Interviewer: The target is a bacterial SCP2 domain-containing protein: MEDRMAYKFLSEDWIKAYAEEWNKNEKLMNDLKNFSASIKYYVEGKENDAVELIIEKGKAVSAGKADPNKRYDFELWASLENWKKLATGEMGPRAAMLTKRLKFKGSMITAMKYMGAFEESLKMMGRVPTVWDV

The starting binder is a nanobody, numbered sequentially along its chain: QVQLVETGGGLVQAGGSLRLSCAASGNVPSNVAMGWYRQAPGKQRELVAAISRSGKTAYADSVQGRFTISRDNAKNAVYLQMNSLTPEDTAVYFCNAIIEYWDAGDDLFDYWGQGTQVTVSS

Co-folded model of the target and the binder:
Amino acid sequence: MEDRMAYKFLSEDWIKAYAEEWNKNEKLMNDLKNFSASIKYYVEGKENDAVELIIEKGKAVSAGKADPNKRYDFELWASLENWKKLATGEMGPRAAMLTKRLKFKGSMITAMKYMGAFEESLKMMGRVPTVWDV
Amino acid sequence: QVQLVETGGGLVQAGGSLRLSCAASGNVPSNVAMGWYRQAPGKQRELVAAISRSGKTAYADSVQGRFTISRDNAKNAVYLQMNSLTPEDTAVYFCNAIIEYWDAGDDLFDYWGQGTQVTVSS
């Protein structure tokens, strides 16, 4: 289906569209072939609207609303403004984490091992047609 | 404060081995991983290997099977055994100590050594 719709950023429909883009990115999936994790994303101040992405051996296998009773391997959150900068590549994820413009909860060893793939995954958010004023 | 001091770098022929050592001075919290990064001329610094306090390891794909990281928690020291070296391993190697699990509400523990040169001749 050729999708011309735009999705509210980090909505349930948005993260499902993102998972589809993830699974079209062969380099990302191969770089992450030994990576499996649960990931939670939200806009700062809107944790109740968080979404999740489940990765198994580099593939996105589930995407939807986050479960408030679940522990996630990684949590990522930022202001809407900073999310826009990350998604467009105006700001790199390593620098954003160190300055807390991208807030992060999770294993630093794993994040550093896969930093290149992590950066690509955030830039890939720009492939999803997005409504940012939500 | 924490200082990290690397030793063991040098010049070695291709196919040879080196052992790098790094010791941390000062108070290193129990939730800190230690590891090695390298930077070749004109390239970005990249992870070589890391090891948690409990002994869980991570390696760059390019060194897997040739390099072995180990750690002495009592000495706050980390070691890198580098075997089967090639000219592509030539770089400045940096010791790093970093918080294993970061919650953005916590202070970041992230310290670096000054680096030690490893040169592999063909």

Where does it sit?

Designer: Against a patch of helix and strand. The nanobody's A33, Y37, L47 and I98 cover the target's helical M108, I109, M112 and K113, while CDR3 runs alongside target residues 103 to 106. All structures and outcomes here are computed, not measured, so real binding may differ.

Interviewer: What comes of the first step, A33G/Y59F/E100D?

Designer: It is predicted to be deleterious. Glycine in CDR1 gives up alanine's packing on target I109, while the other two positions keep their contacts. The missing methyl may matter, but three substitutions share the result.

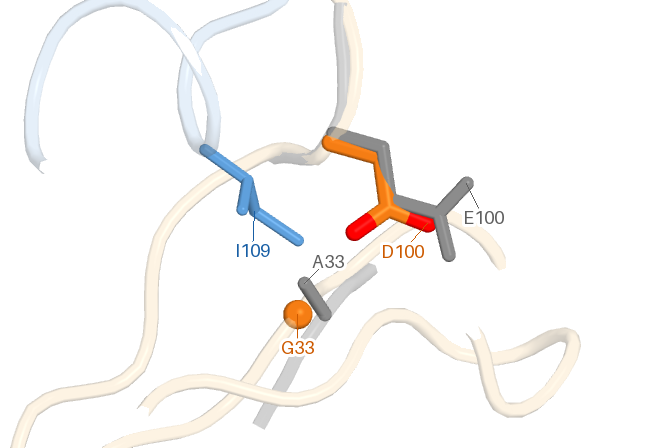
A33G and E100D near target I109, with old side chains gray, new ones orange and the target blue. Each close-up shows one of several predicted models, with close polar atoms joined by dashes; the description keeps to bonds found in a majority of the models.

Interviewer: And I98L/D106S/L108K, all in CDR3?

Designer: That is expected to hurt badly, and the model cannot place the binder reliably. I98 packs against target M108 and M112, whereas the other two only graze the target. Reshaping that hydrophobic contact is a plausible cause, though untested alone.

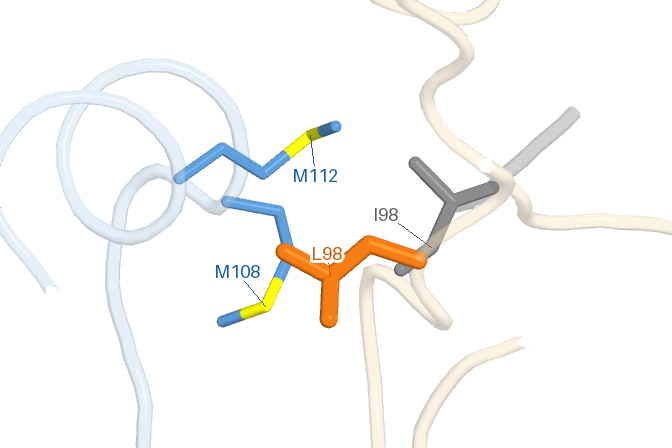
I98L with target M108 and M112.

Interviewer: What about D106E?

Designer: It is predicted to be neutral. Either acid only brushes target K100, and the binder's A104 loses a backbone hydrogen bond to that lysine. The starting design remains the incumbent.

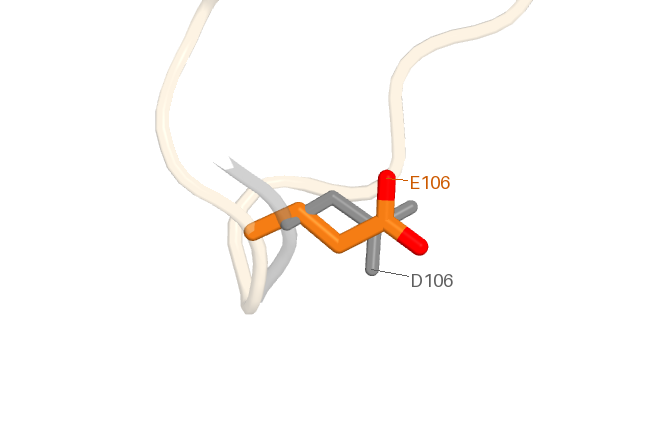
D106E, with no target residue near enough to draw.

Interviewer: Next is S30R/W102F/L108A.

Designer: This outperforms in silico and becomes the incumbent. The pose shifts: residue 102 trades target M97, M108 and a backbone bond to G106 for packing on L98 and K100. The binder's Y37 gains a hydrogen bond to target R94, and its L47 and A50 settle on M112, while A33, E100 and Y101 each lose a contact. Binder positions 30 and 108 touch little or nothing, but no single substitution can take the credit.

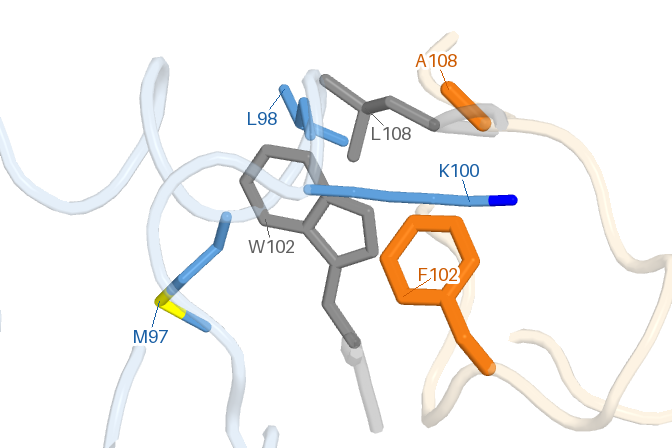
W102F and L108A with target M97, L98 and K100, the old binder laid onto the new pose.

Interviewer: How does T57S/D106S/D110S fare?

Designer: It is predicted to diminish binding sharply, leaving no dependable pose. In the incumbent, T57 grazes target I109, D106 makes a backbone hydrogen bond to K100, and D110 forms a salt bridge with R94. Serine cannot supply that charge, a likely but unproven cause.

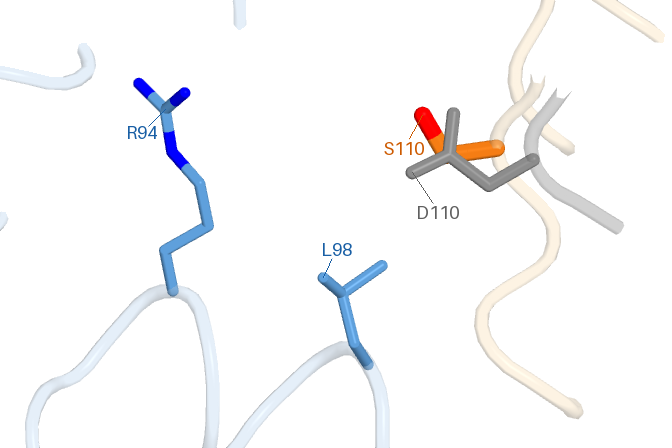
D110S with target R94 and L98.

Interviewer: And A58S, in CDR2?

Designer: It is expected to reduce affinity. Serine adds a hydrogen bond to the backbone of target I109 but loses alanine's packing on K113, and binder F102 moves from target K100 to F104. The new bond may not repay the cost of stripping water from a hydroxyl.

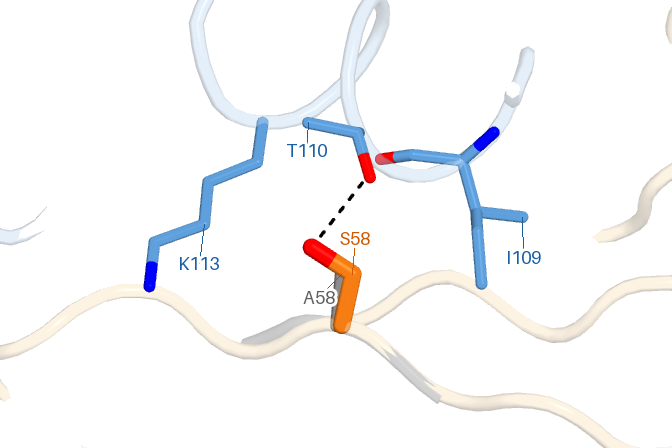
A58S with target I109, T110 and K113.

Interviewer: What does D110I do?

Designer: It is predicted to be strongly deleterious, with no trustworthy placement. Isoleucine might imitate the aspartate's packing on target L98, but not its salt bridge to R94, which suggests the charge matters.

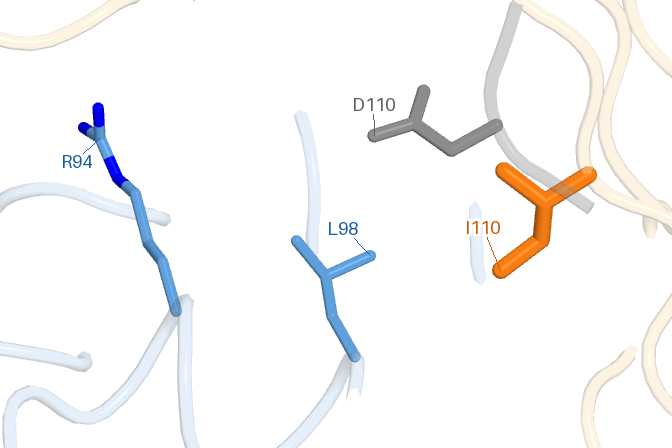
D110I with target R94 and L98.

Interviewer: Then S52I/Y59D/F102L?

Designer: That underperforms heavily in silico. Residue 52 still packs on target I109, but 59 loses its backbone hydrogen bond to K113. Leucine at 102 leaves target L98 and K100 for F104, M108 and a backbone bond to G106. The binder's A50 and A58 also lose packing, so CDR2 seems to loosen, though the blame cannot be divided.

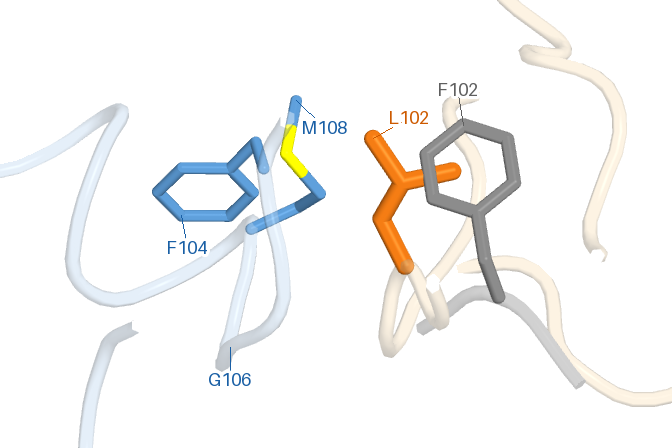
F102L with target F104, G106 and M108, the old binder laid onto the new pose.

Interviewer: What of the charge reversal E100K?

Designer: It is expected to hurt a great deal. Both side chains pack on target M108, so the contacts don't explain it. Added positive charge may be unwelcome near such a lysine-rich surface.

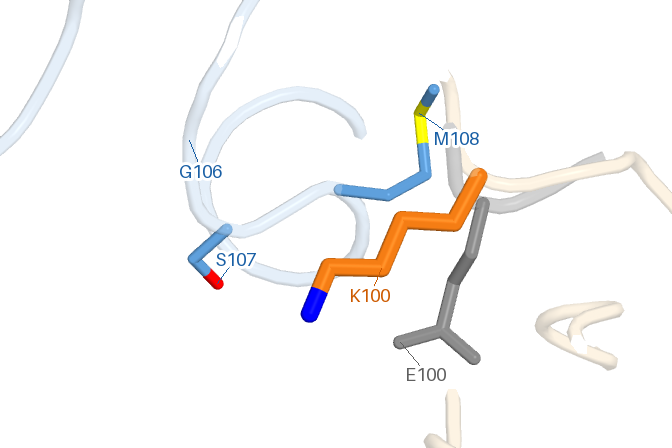
E100K with target G106, S107 and M108.

Interviewer: And N96L, at the base of CDR3?

Designer: Affinity is expected to fall steeply. Asparagine hydrogen-bonds to target R94; leucine cannot, and packs on M112 instead. The binder's I98 and F102 change partners too. The extra hydrophobic contact apparently cannot replace a polar partner for the arginine.

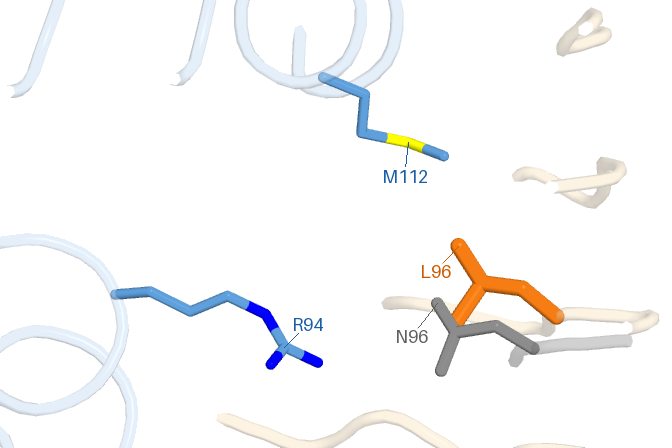
N96L with target R94 and M112.

Interviewer: What about N96S?

Designer: It is also predicted to be deleterious, though less so. Serine is polar but hardly reaches target R94, and the hydrogen bond disappears. Asparagine seems to offer both the chemistry and the length.

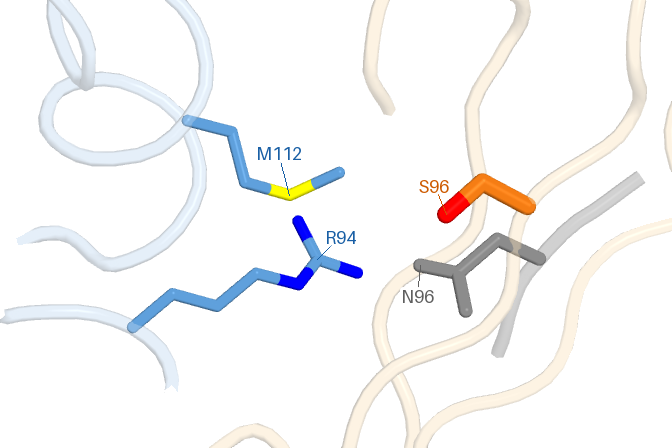
N96S with target R94 and M112.

Interviewer: How about I98A?

Designer: Predicted binding diminishes drastically, and the pose becomes uncertain. The binder's isoleucine packs between target L98 and M112, and a lone methyl probably leaves that hydrophobic space unfilled.

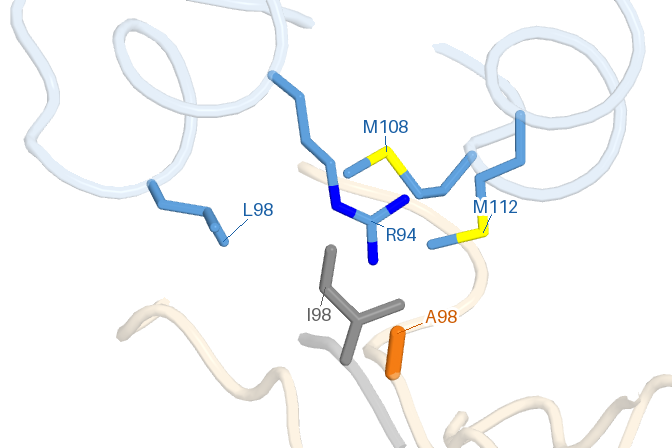
I98A with target R94, L98, M108 and M112.

Interviewer: And D106Y?

Designer: It is predicted to boost binding, so it joins the incumbent. Tyrosine keeps the backbone hydrogen bond to target K100, packs against that lysine and adds a hydrogen bond to the backbone of M97. Binder F102 leaves K100, gaining M97 and a backbone bond with F104, while binder I98 reaches M108. The long aromatic side chain seems to seat the whole loop better.

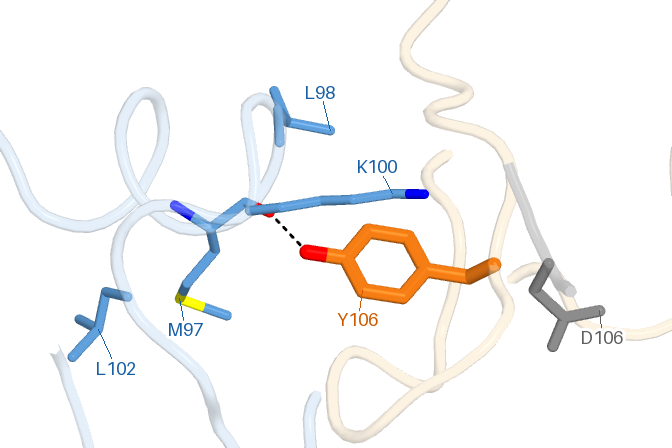
D106Y with target M97, L98, K100 and L102.

Interviewer: What happens on restoring tryptophan, F102W?

Designer: It underperforms in silico. Phenylalanine touches target M97, L98, F104 and M108, whereas tryptophan keeps only the F104 packing and loses the backbone bond there. The larger ring probably fits this hollow poorly.

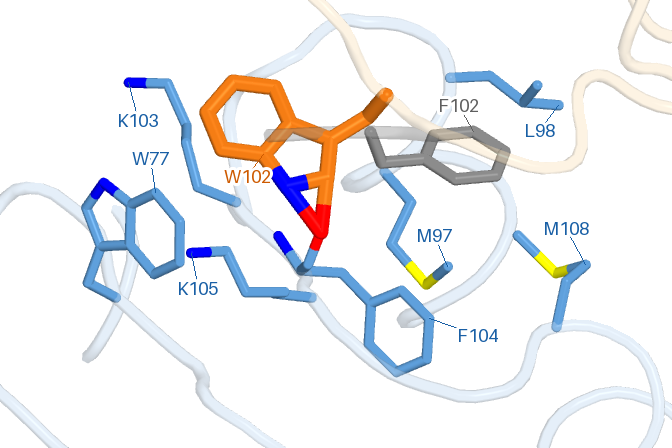
F102W with target W77, M97, L98, K103, F104, K105 and M108.

Interviewer: And A33G by itself?

Designer: It is expected to reduce affinity greatly. Alanine only skims target M108, I109 and M112, and glycine loses even that. So small a loss hardly explains the result; glycine may also make CDR1 too flexible.

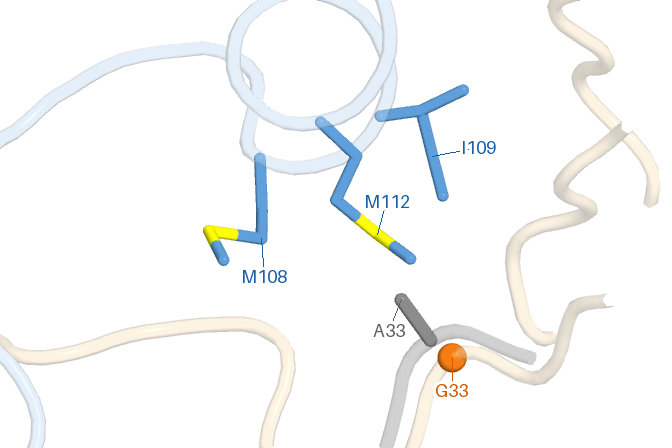
A33G with target M108, I109 and M112.

Interviewer: What does Y106L give?

Designer: It is expected to hurt. The backbone hydrogen bond to target K100 survives, but the packing on it and the bond to M97 go, as does binder F102's backbone bond with F104. Hydrophobic bulk alone appears insufficient.

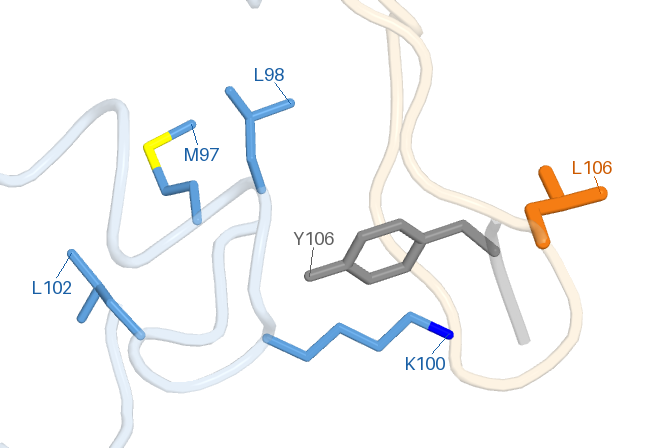
Y106L with target M97, L98, K100 and L102.

Interviewer: Now A50V/Y59Q/D110Q.

Designer: This is predicted to be severely deleterious, and no convincing pose emerges. Valine may crowd target I109 and M112 where alanine fits, Y59's backbone bond to K113 is at stake, and glutamine at 110 lacks the charge for R94. That fits the other substitutions at 110 without isolating a cause.

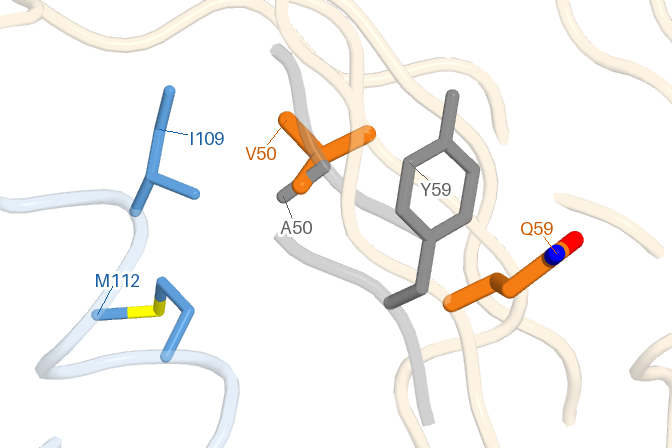
A50V and Y59Q with target I109 and M112.

Interviewer: And I99T, in CDR3?

Designer: It is predicted to be beneficial and is carried forward. Isoleucine grazes target L98 and M108, threonine only M108, and binder Y106 gains packing on target K103. The contacts explain little, so the effect may come through loop shape.

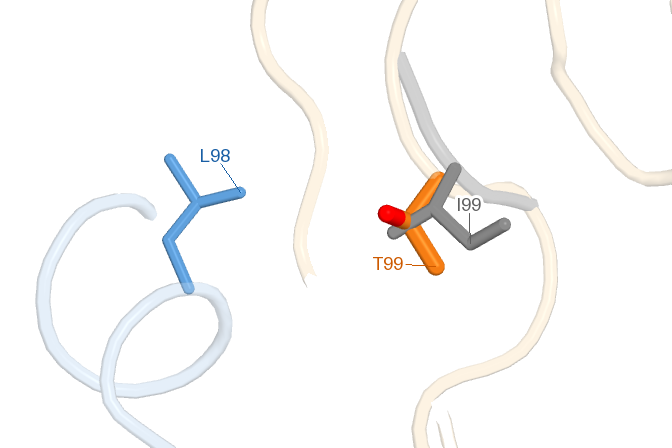
I99T with target L98.

Interviewer: Which design is best overall?

Designer: The one carrying S30R/I99T/W102F/D106Y/L108A. It far outperforms the start in silico, with a confidently modelled interface: QVQLVETGGGLVQAGGSLRLSCAASGNVPRNVAMGWYRQAPGKQRELVAAISRSGKTAYADSVQGRFTISRDNAKNAVYLQMNSLTPEDTAVYFCNAITEYFDAGYDAFDYWGQGTQVTVSS

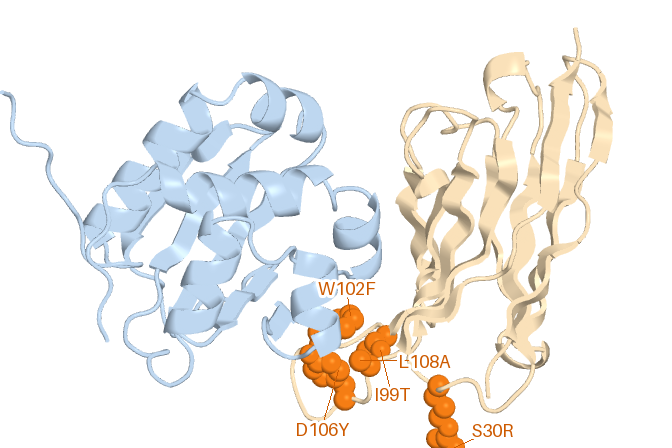
The final complex, target pale blue and binder pale orange, with side chains that differ from the start as orange spheres.

Interviewer: So what does this target want from a binder?

Designer: The predictions favor a hydrophobic core with well-matched polar partners around it. The binder's I98 and F102 cover target M97, L98, F104 and M108, with I98 also reaching M112. Target R94 takes an acid at binder position 110 and hydrogen bonds from N96 and Y37. Tyrosine at 106 supplies both packing on target K100 and a bond to the M97 backbone, and CDR3 pairs backbones with F104. Along the target's I109, M112 and K113 lie the binder's L47 and small alanines at 50 and 58, while Y59 and D61 hold K113 through a backbone bond and a salt bridge.

The predictions disfavor removing the charge at binder position 110, losing the hydrogen bond at 96, or shrinking 98 or 33. They also weigh against lysine at 100, serine at 58, leucine in place of Y106 and tryptophan in place of F102.